The starting design was a 123-residue nanobody set against a DUF4276 family protein from an unclassified Desulfobacteraceae bacterium. All structures here were predicted, and every verdict on binding rests on a computed assessment of the interface, not on measurement.

Target, possibly one domain of the protein: MVLHIFTEEASFKLMTDYIVPQLLPEGVNFRVYTHQGKQDLEKALESTVPRISRMPGSRILITRDKDTADCRHLKNKLLKLIEEKCQCPYLVRIICHELECWYLGDLQAIKAAYPRFAPDKHINSSVFRNVDNIQNAPEKILNIVPELNKREYLPKLEFSRKVAAHLSVKRNTSTSFRHFVSAVKRLTAIA

Starting nanobody: QVQLVESGGGLAQAGGSLRLSCAASGRTFLIEVMAWFRQPPGKEREFVAAGEWDDGKTYYADSVKGRFTISRDNAKNTVYLQMNSLKPEDTAVYYCAASLTSPSSDPKDYQYWGQGTQVTVSS

Folding the sequences together gives this model.
Amino acid sequence: MVLHIFTEEASFKLMTDYIVPQLLPEGVNFRVYTHQGKQDLEKALESTVPRISRMPGSRILITRDKDTADCRHLKNKLLKLIEEKCQCPYLVRIICHELECWYLGDLQAIKAAYPRFAPDKHINSSVFRNVDNIQNAPEKILNIVPELNKREYLPKLEFSRKVAAHLSVKRNTSTSFRHFVSAVKRLTAIA
Amino acid sequence: QVQLVESGGGLAQAGGSLRLSCAASGRTFLIEVMAWFRQPPGKEREFVAAGEWDDGKTYYADSVKGRFTISRDNAKNTVYLQMNSLKPEDTAVYYCAASLTSPSSDPKDYQYWGQGTQVTVSS
């Protein structure tokens, strides 16, 4: 069995390379396919996904940032693109609002990578009650992480390289992260 | 791609109980939510209950909360609606529905529907 994960960008792969092995049954392999944004991902749904879905033992997970779109509408759009073309079990997961919300769901992992960061100052604030509602997560990270607050924008690949190795499935408070975890488990449990 | 088959409807007395079943078949790996809707005589279809496929989180209309329970048997790909303390106002055709997206009280958000089963509650 091979789990094929399709994603918009390389920073997601850095995170999933650490998380996904923690979720897989023994003997199940995975591969993460990165793309150059939303349109490139959608091209893969029409060509690469159908081809891979015909390979024995394939399972397909498609991930996409919500950004400003409606989560239900976006998921329906992606499902319609592949429903007649995909011949193996598949699921779609929307990341609310974007990958950085998942990092904000595990402040201890951020602390481990950025020692000046103080999770205790933030973990009980109303903003962190539901990290999936943080609409500009990269900007939020810049504002709260002292090592980063002088930067104009979040260096997403550098941030992912430093934080991903410290992520814990159990600690993460993001609902969309938990839905991603459940999708990996569901797809790899299908005989 | 997904087929839903309901059973368990019938006649009950006020204060009585019924248990509805909905068996799912086909591409069931796509199901995110199973729900029950009902259509009372001369009224529009209305939400009753929903359950999330993986984590079992449940949602209920206020009119049935505490009286109805949605549950699931994963081995059978079957969802149940246990209806207790039935009232004449519960008289309706009950529909099983499946969503590929997320919980909703809007029938338009459900892609697959069963045929419906009649529930009649006499005074």
């Amino acid at each position: 069995m091979v789990l094929h994960i399709f994603t918009e960008e390389a920073s997601f792969k850095l995170m999933t390379d650490y998380i996904v092995p923690q979720l897989l049954p023994e003997g199940v392999n995975f591969r993460v396919y990165t793309h150059q944004g939303k349109q490139d991902l959608e091209k893969a749904l029409e060509s690469t996904v159908p081809r891979i879905s015909r390979m024995p033992g394939s399972r397909i997970l498609i991930t996409r940032d919500k950004d400003t779109a409606d989560c239900r509408h976006l998921k329906n759009k992606l499902l319609k693109l592949i429903e007649e073309k995909c011949q193996c079990p598949y699921l779609v997961r929307i990341i609310c609002h974007e990958l950085e919300c998942w990092y904000l769901g595990d402040l201890q992992a951020i602390k481990a990578a950025y020692p000046r960061f103080a999770p205790d100052k933030h973990i009980n604030s109303s903003v962190f009650r539901n990290v999936d509602n943080i609409q500009n997560a990269p900007e939020k990270i810049l504002n709260i992480v002292p090592e980063l607050n002088k930067r104009e924008y979040l260096p997403k690949l550098e941030f992912s390289r430093k934080v991903a190795a410290h992520l814990s499935v159990k600690r993460n408070t993001s609902t969309s992260f938990r839905h991603f975890v459940s999708a990996v488990k569901r797809l790899t449990a299908i005989a | 791609q997904v087929q839903l088959v309901e059973s368990g409807g019938g006649l009950a007395q006020a204060g009585g109980s019924l248990r509805l079943s909905c068996a799912a078949s086909g591409r069931t790996f796509l199901i995110e939510v199973m729900a029950w809707f009902r259509q009372p005589p001369g009224k529009e279809r209305e939400f009753v209950a929903a359950g999330e496929w993986d984590d079992g989180k449940t949602y209920y209309a206020d009119s049935v909360k505490g009286r109805f329970t949605i549950s699931r048997d994963n081995a059978k790909n079957t969802v149940y609606l246990q209806m207790n303390s039935l009232k004449p106002e519960d008289t309706a055709v009950y529909y099983c529905a499946a969503s590929l997206t997320s919980p909703s009280s809007d029938p338009k958000d459900y892609q697959y529907w069963g045929q419906g089963t009649q529930v009649t509650v006499s005074s």

Residues are numbered sequentially along each chain, not by an antibody scheme. In CDR1, R27 hydrogen-bonded to the backbone of the target's E83 and C86, F29 and L30 lay against its strand residue Y90, and E32 formed salt bridges with its K75, R93 and R186. D54 in CDR2 met the target's helical S182 and R186, while CDR3 ran along the helix bearing R72, K75 and L79. Each candidate was built on the best design so far, the reference, and compared with it.

## Candidate 1: L30→Y and D109→Y

With L30→Y in CDR1 and D109→Y in CDR3, the design ranked worse. Y30 still touched the target's Y90, but Y109 met its R72 without the former salt bridge. The binder's F29 changed partners and R27 lost both backbone hydrogen bonds, so the cost could have come from either loop.

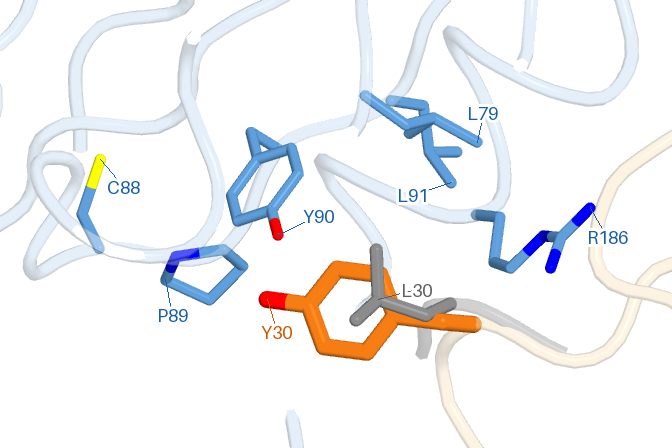
L30→Y near the target's Y90, L91 and R186, with the old side chain gray, the new one orange and target residues blue. Only one of the repeated predictions is pictured each time, with dashes for its possible hydrogen bonds; the text follows the consensus of the predictions, so the two can differ.

## Candidate 2: S104→A

The calculation disfavored S104→A in CDR3. Serine and alanine both only grazed the target's R72, so the contacts did not explain the result.

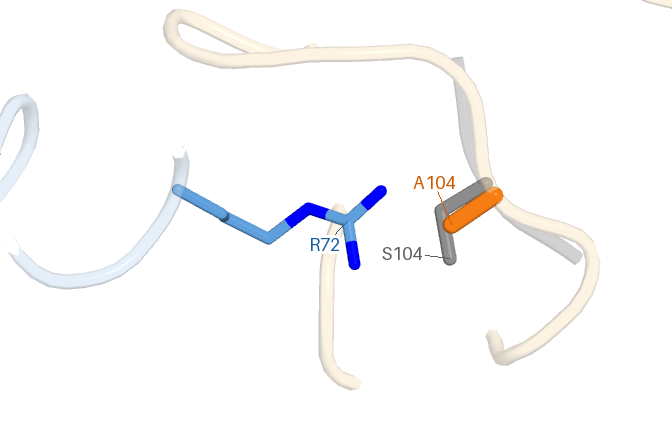
S104→A beside the target's R72.

## Candidate 3: W53→R

W53→R in CDR2 was expected to enhance affinity and entered the reference. Tryptophan had scarcely reached the target's R186, whereas arginine lay against it. Like charges normally repel, but arginines can stack their flat ends, and the binder's acidic E32 and D54 may have offset the charge.

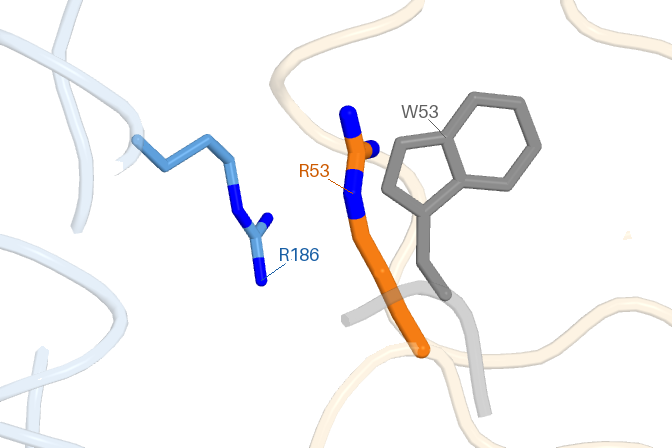
W53→R beside the target's R186.

## Candidate 4: F29→W and Q111→H

Pairing F29→W in CDR1 with Q111→H in CDR3 ranked better, and both were carried forward. W29 kept its contacts with the target's P89, I190 and R186, and exchanged packing on Y90 for a hydrogen bond to its backbone, which an indole NH can donate and phenylalanine's ring cannot. H111 hydrogen-bonded to the target's N76, which glutamine had only brushed. Either bond could have contributed.

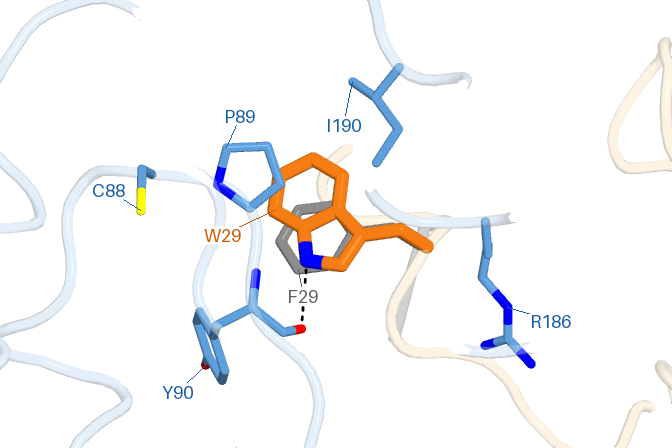
F29→W among the target's P89, Y90, R186 and I190.

## Candidate 5: S99→I and S102→Y

Two CDR3 substitutions, S99→I and S102→Y, were favored by the calculation and joined the reference. Position 99 went from no steady contact to a glancing one with the target's R72. Y102 gave up serine's side-chain hydrogen bond to R72, kept the backbone one, and spread over the target's C71, R72 and K75. A ring suits the long hydrocarbon stems of arginine and lysine, making tyrosine the likelier contributor, though this pair could not establish that.

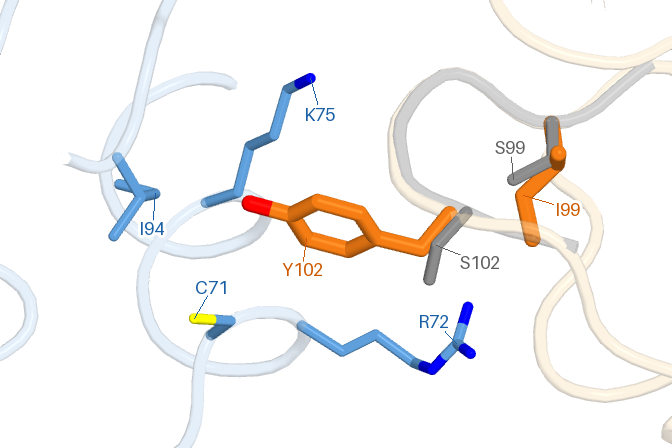
S102→Y and S99→I near the target's C71, R72, K75 and I94.

## Candidate 6: D55→N and T101→D

D55→N in CDR2 with T101→D in CDR3 ranked far worse. Position 55 had no steady target contact in either form. D101 replaced threonine's hydrogen bond to the target's R72 with a salt bridge and bonded to its N76, while the binder's D109 lost its own bridge to R72. A charge may be costly to bury against this helix, even beside a complementary partner.

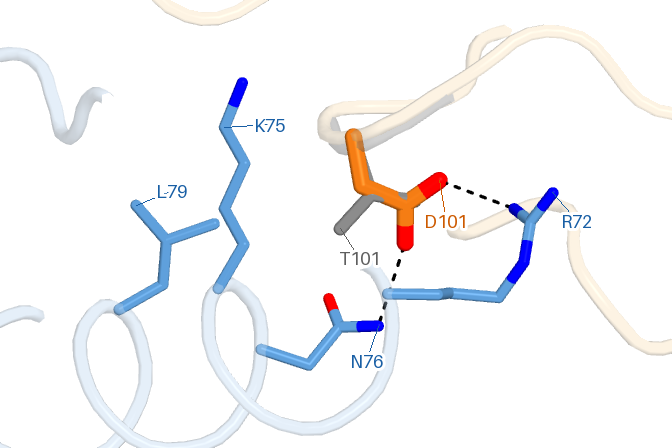
T101→D beside the target's R72, K75, N76 and L79.

## Candidate 7: L30→F and L100→I

L30→F in CDR1 and L100→I in CDR3 were together expected to hurt greatly. F30 only skimmed the target's Y90, on which leucine had rested. I100 touched the target's L79 but lost the backbone hydrogen bond to its K75, which the binder's T101 picked up. Both substitutions preserved hydrophobic character, suggesting that shape mattered at one or both sites.

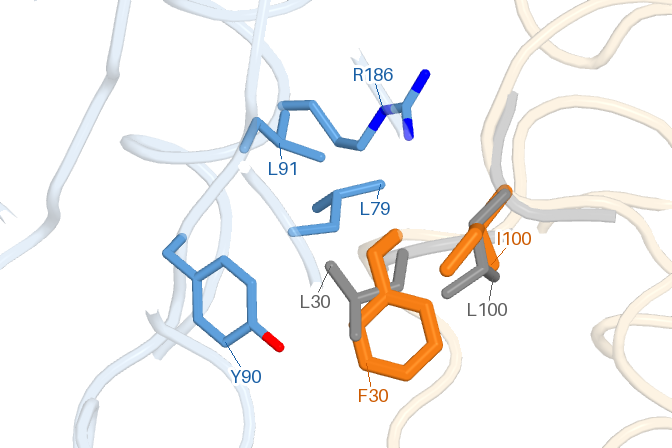
L30→F and L100→I near the target's L79, Y90, L91 and R186.

## Candidate 8: Y102→K

On its own, Y102→K was expected to reduce affinity. Lysine retained the backbone bond and some contact with the target's R72, but left C71 and K75 uncovered and put a positive charge beside the arginine. Lost packing and repulsion were both plausible costs.

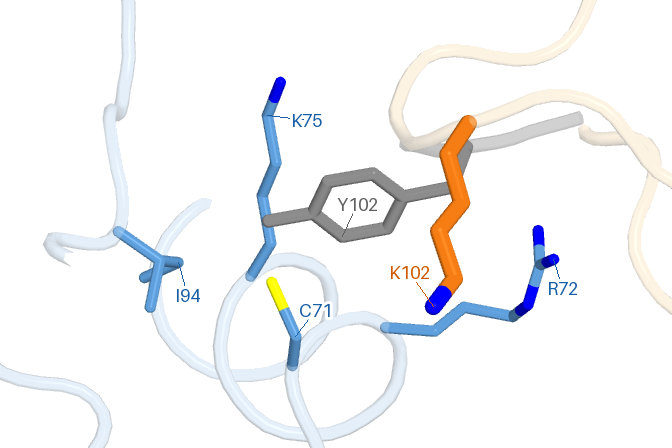
Y102→K near the target's C71, R72, K75 and I94.

## Candidate 9: T101→L

The single substitution T101→L ranked far worse. Leucine lay against the target's R72, K75 and N76 but lacked threonine's hydrogen bond to R72. The binder's D109 also lost its bridge to R72, and H111 its bond to N76. Considered alongside aspartate, this suggested a site suited to a compact, neutral, hydrogen-bonding side chain.

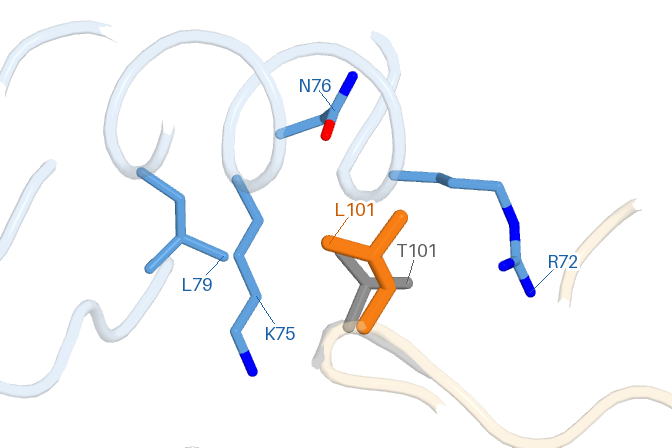
T101→L beside the target's R72, K75, N76 and L79.

## Candidate 10: R27→Y and Y102→W

The calculation strongly disfavored R27→Y combined with Y102→W. Y27 made no steady contact, forfeiting arginine's bonds to the backbone of the target's E83 and C86. W102 kept tyrosine's contacts and also reached the target's I94, so the visible loss lay in CDR1.

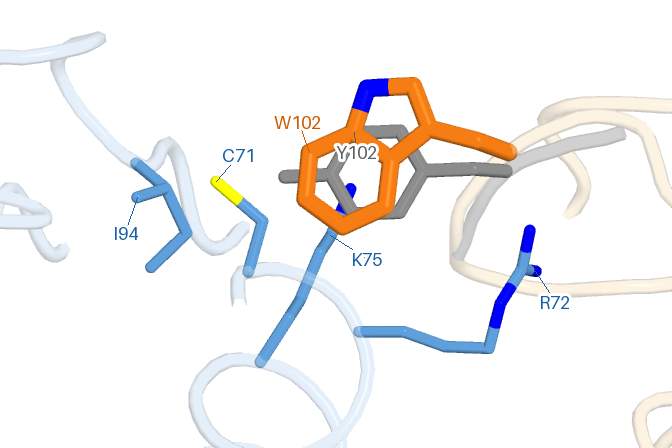
Y102→W against the target's C71, R72, K75 and I94.

## Candidate 11: Y102→D

Y102→D was expected to hurt. Aspartate kept only the backbone bond to the target's R72 and formed no salt bridge. Since both charged substitutions fell short of tyrosine, losing the ring's packing was the simplest shared explanation.

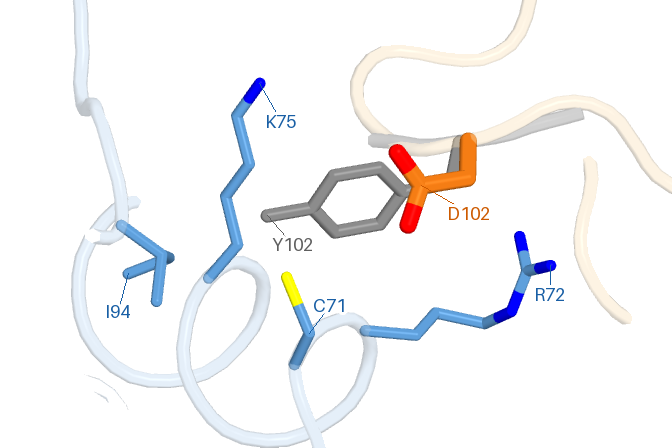
Y102→D near the target's C71, R72, K75 and I94.

## Candidate 12: R27→K and Y102→W

R27→K together with Y102→W ranked worse. W102 again extended to the target's I94, while K27 bonded to the backbone of its E83 but not C86. This candidate differed from candidate 10 only at position 27, and its milder setback suggested that lysine partly replaced arginine's branched hydrogen-bond donor. Tryptophan's own effect remained unknown.

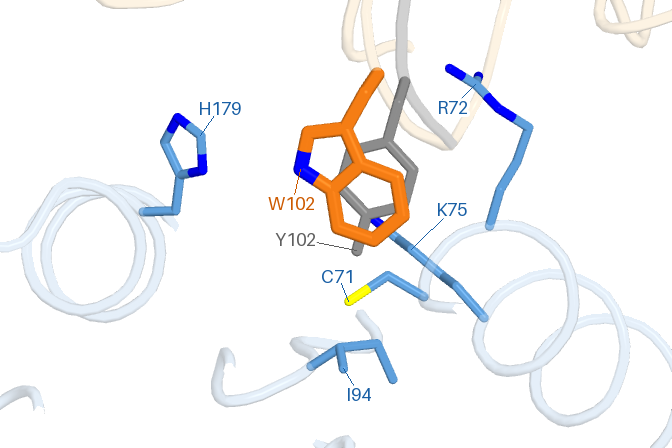
Y102→W near the target's C71, R72, K75, I94 and H179.

## Candidate 13: L30→F and Y102→F

A large drop in affinity was predicted for L30→F with Y102→F. F102 reproduced tyrosine's contacts, but F30 again sat only loosely by the target's Y90, and the binder's R27 lost its bond to the target's E83. Suspicion fell on F30, although a role for tyrosine's hydroxyl could not be excluded.

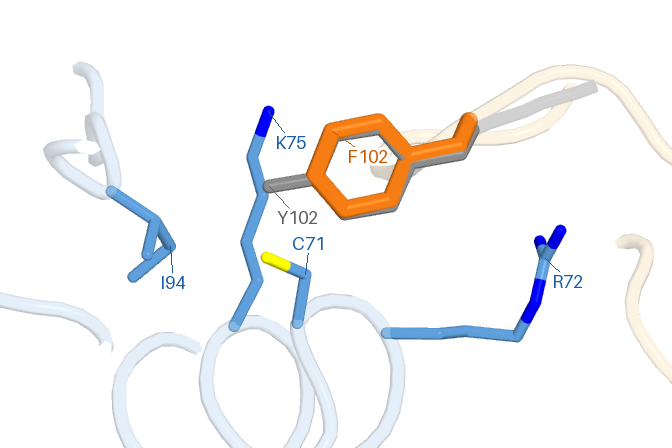
Y102→F against the target's C71, R72, K75 and I94.

## Candidate 14: D109→N

D109→N left the ranking about the same and was not adopted. Asparagine stayed against the target's R72 without a salt bridge, while the binder's D54 gained one with the target's R93. The D109 bridge thus seemed dispensable, and its loss was unlikely by itself to explain candidates 1, 6 and 9.

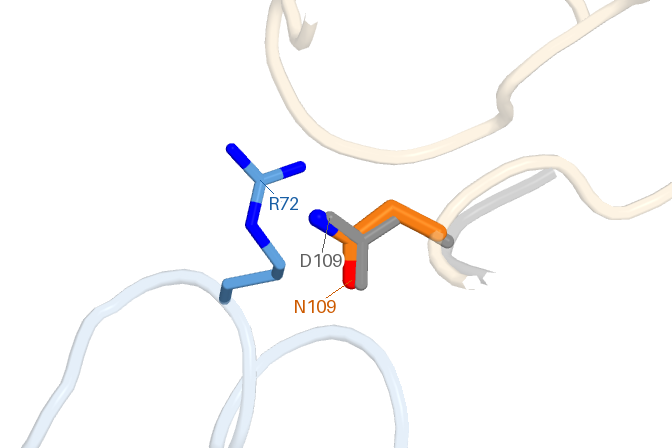
D109→N beside the target's R72.

## Candidate 15: P103→Q

The calculation was essentially indifferent to P103→Q in CDR3, and proline stayed. Both residues hydrogen-bonded to the target's R72 through their own backbone, which probably explained the tolerance.

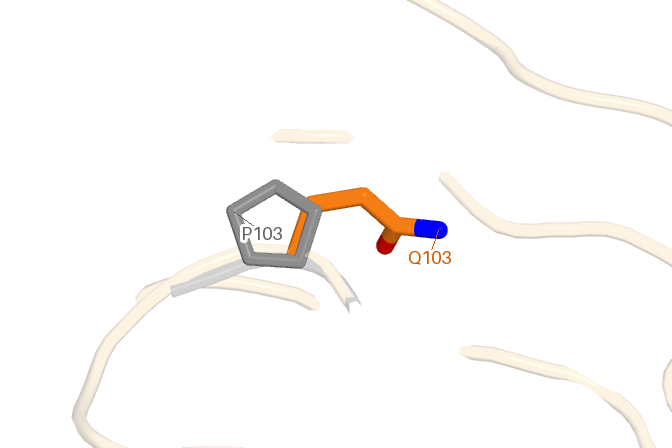
P103→Q, with no target residue near enough to be drawn.

## Candidate 16: W29→Y and Y102→G

W29→Y plus Y102→G was expected to reduce affinity. Y29 lay against the target's Y90 but lost the hydrogen bond to its backbone, and the binder's R27 let go of the target's E83. G102 kept just the backbone bond to the target's R72. With contacts lost in both loops, neither substitution could be singled out.

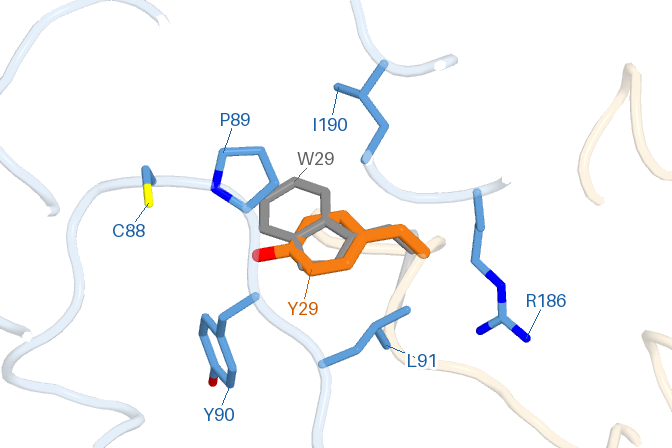
W29→Y among the target's P89, Y90, R186 and I190.

## Candidate 17: R27→F and D54→P

R27→F with D54→P ranked far worse, and the complex could not be placed reliably, leaving the new contacts unknown. Phenylalanine's ring could not supply arginine's hydrogen bonds, nor could proline replace aspartate's bond to the target's S182 and bridge to its R186. Either loss might have unsettled the interface.

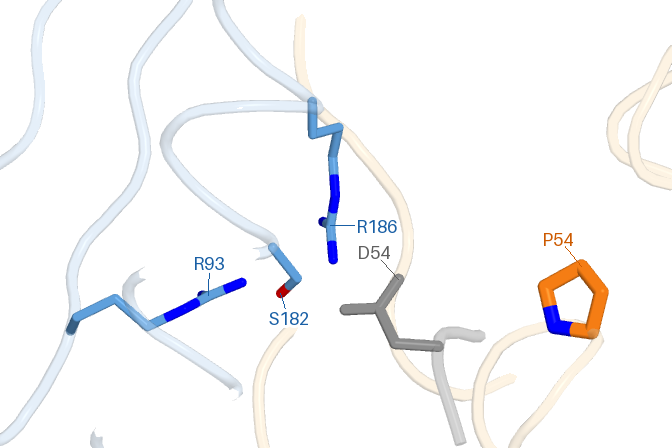
D54→P, overlaid on the reference's pose, near the target's R93, S182 and R186.

## The resulting design

Candidate 5 was the best overall, carrying F29→W, W53→R, S99→I, S102→Y and Q111→H. It ranked far better than the start, and its interface was predicted with confidence.

Its sequence: QVQLVESGGGLAQAGGSLRLSCAASGRTWLIEVMAWFRQPPGKEREFVAAGERDDGKTYYADSVKGRFTISRDNAKNTVYLQMNSLKPEDTAVYYCAAILTYPSSDPKDYHYWGQGTQVTVSS

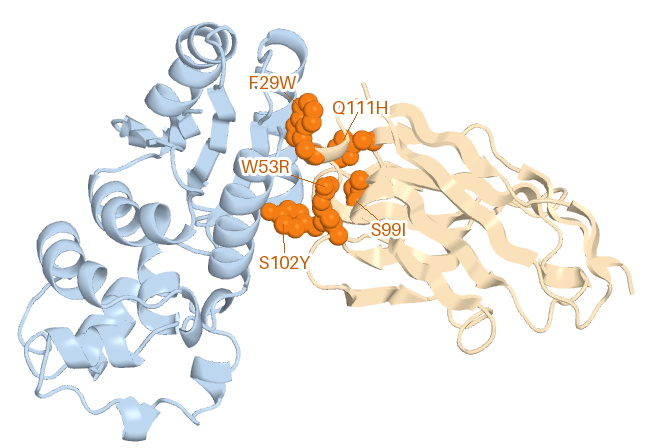
The whole complex, with the target pale blue, the binder pale orange and side chains differing from the start as orange spheres.

## What the target wants from a binder

Along the target's R72–K75 helix, the predictions favored a small, neutral threonine at binder position 101 and tyrosine covering the surface at 102. Positions 103 and 109 tolerated glutamine and asparagine. Histidine at 111, bonding to the target's N76, was favored only as part of a pair, as was isoleucine at 99.

In CDR1, the favored arrangement had arginine at 27 bonding to the target's backbone, tryptophan at 29 against its P89 and I190, and leucine at 30 on its Y90. Around the target's R186, arginine was preferred to tryptophan at 53, alongside the salt bridges of the binder's E32 and D54, whose individual worth was never isolated.

The predictions argued against leucine at 101, lysine or aspartate at 102, and alanine at 104. Paired substitutions also cast doubt on aromatic rings at 27 or 30, aspartate at 101, isoleucine at 100 and proline at 54. Although this face of the target was rich in positive charge, neither candidate that added an acid was favored, and the calculation appeared to reward close packing and well-placed hydrogen bonds more.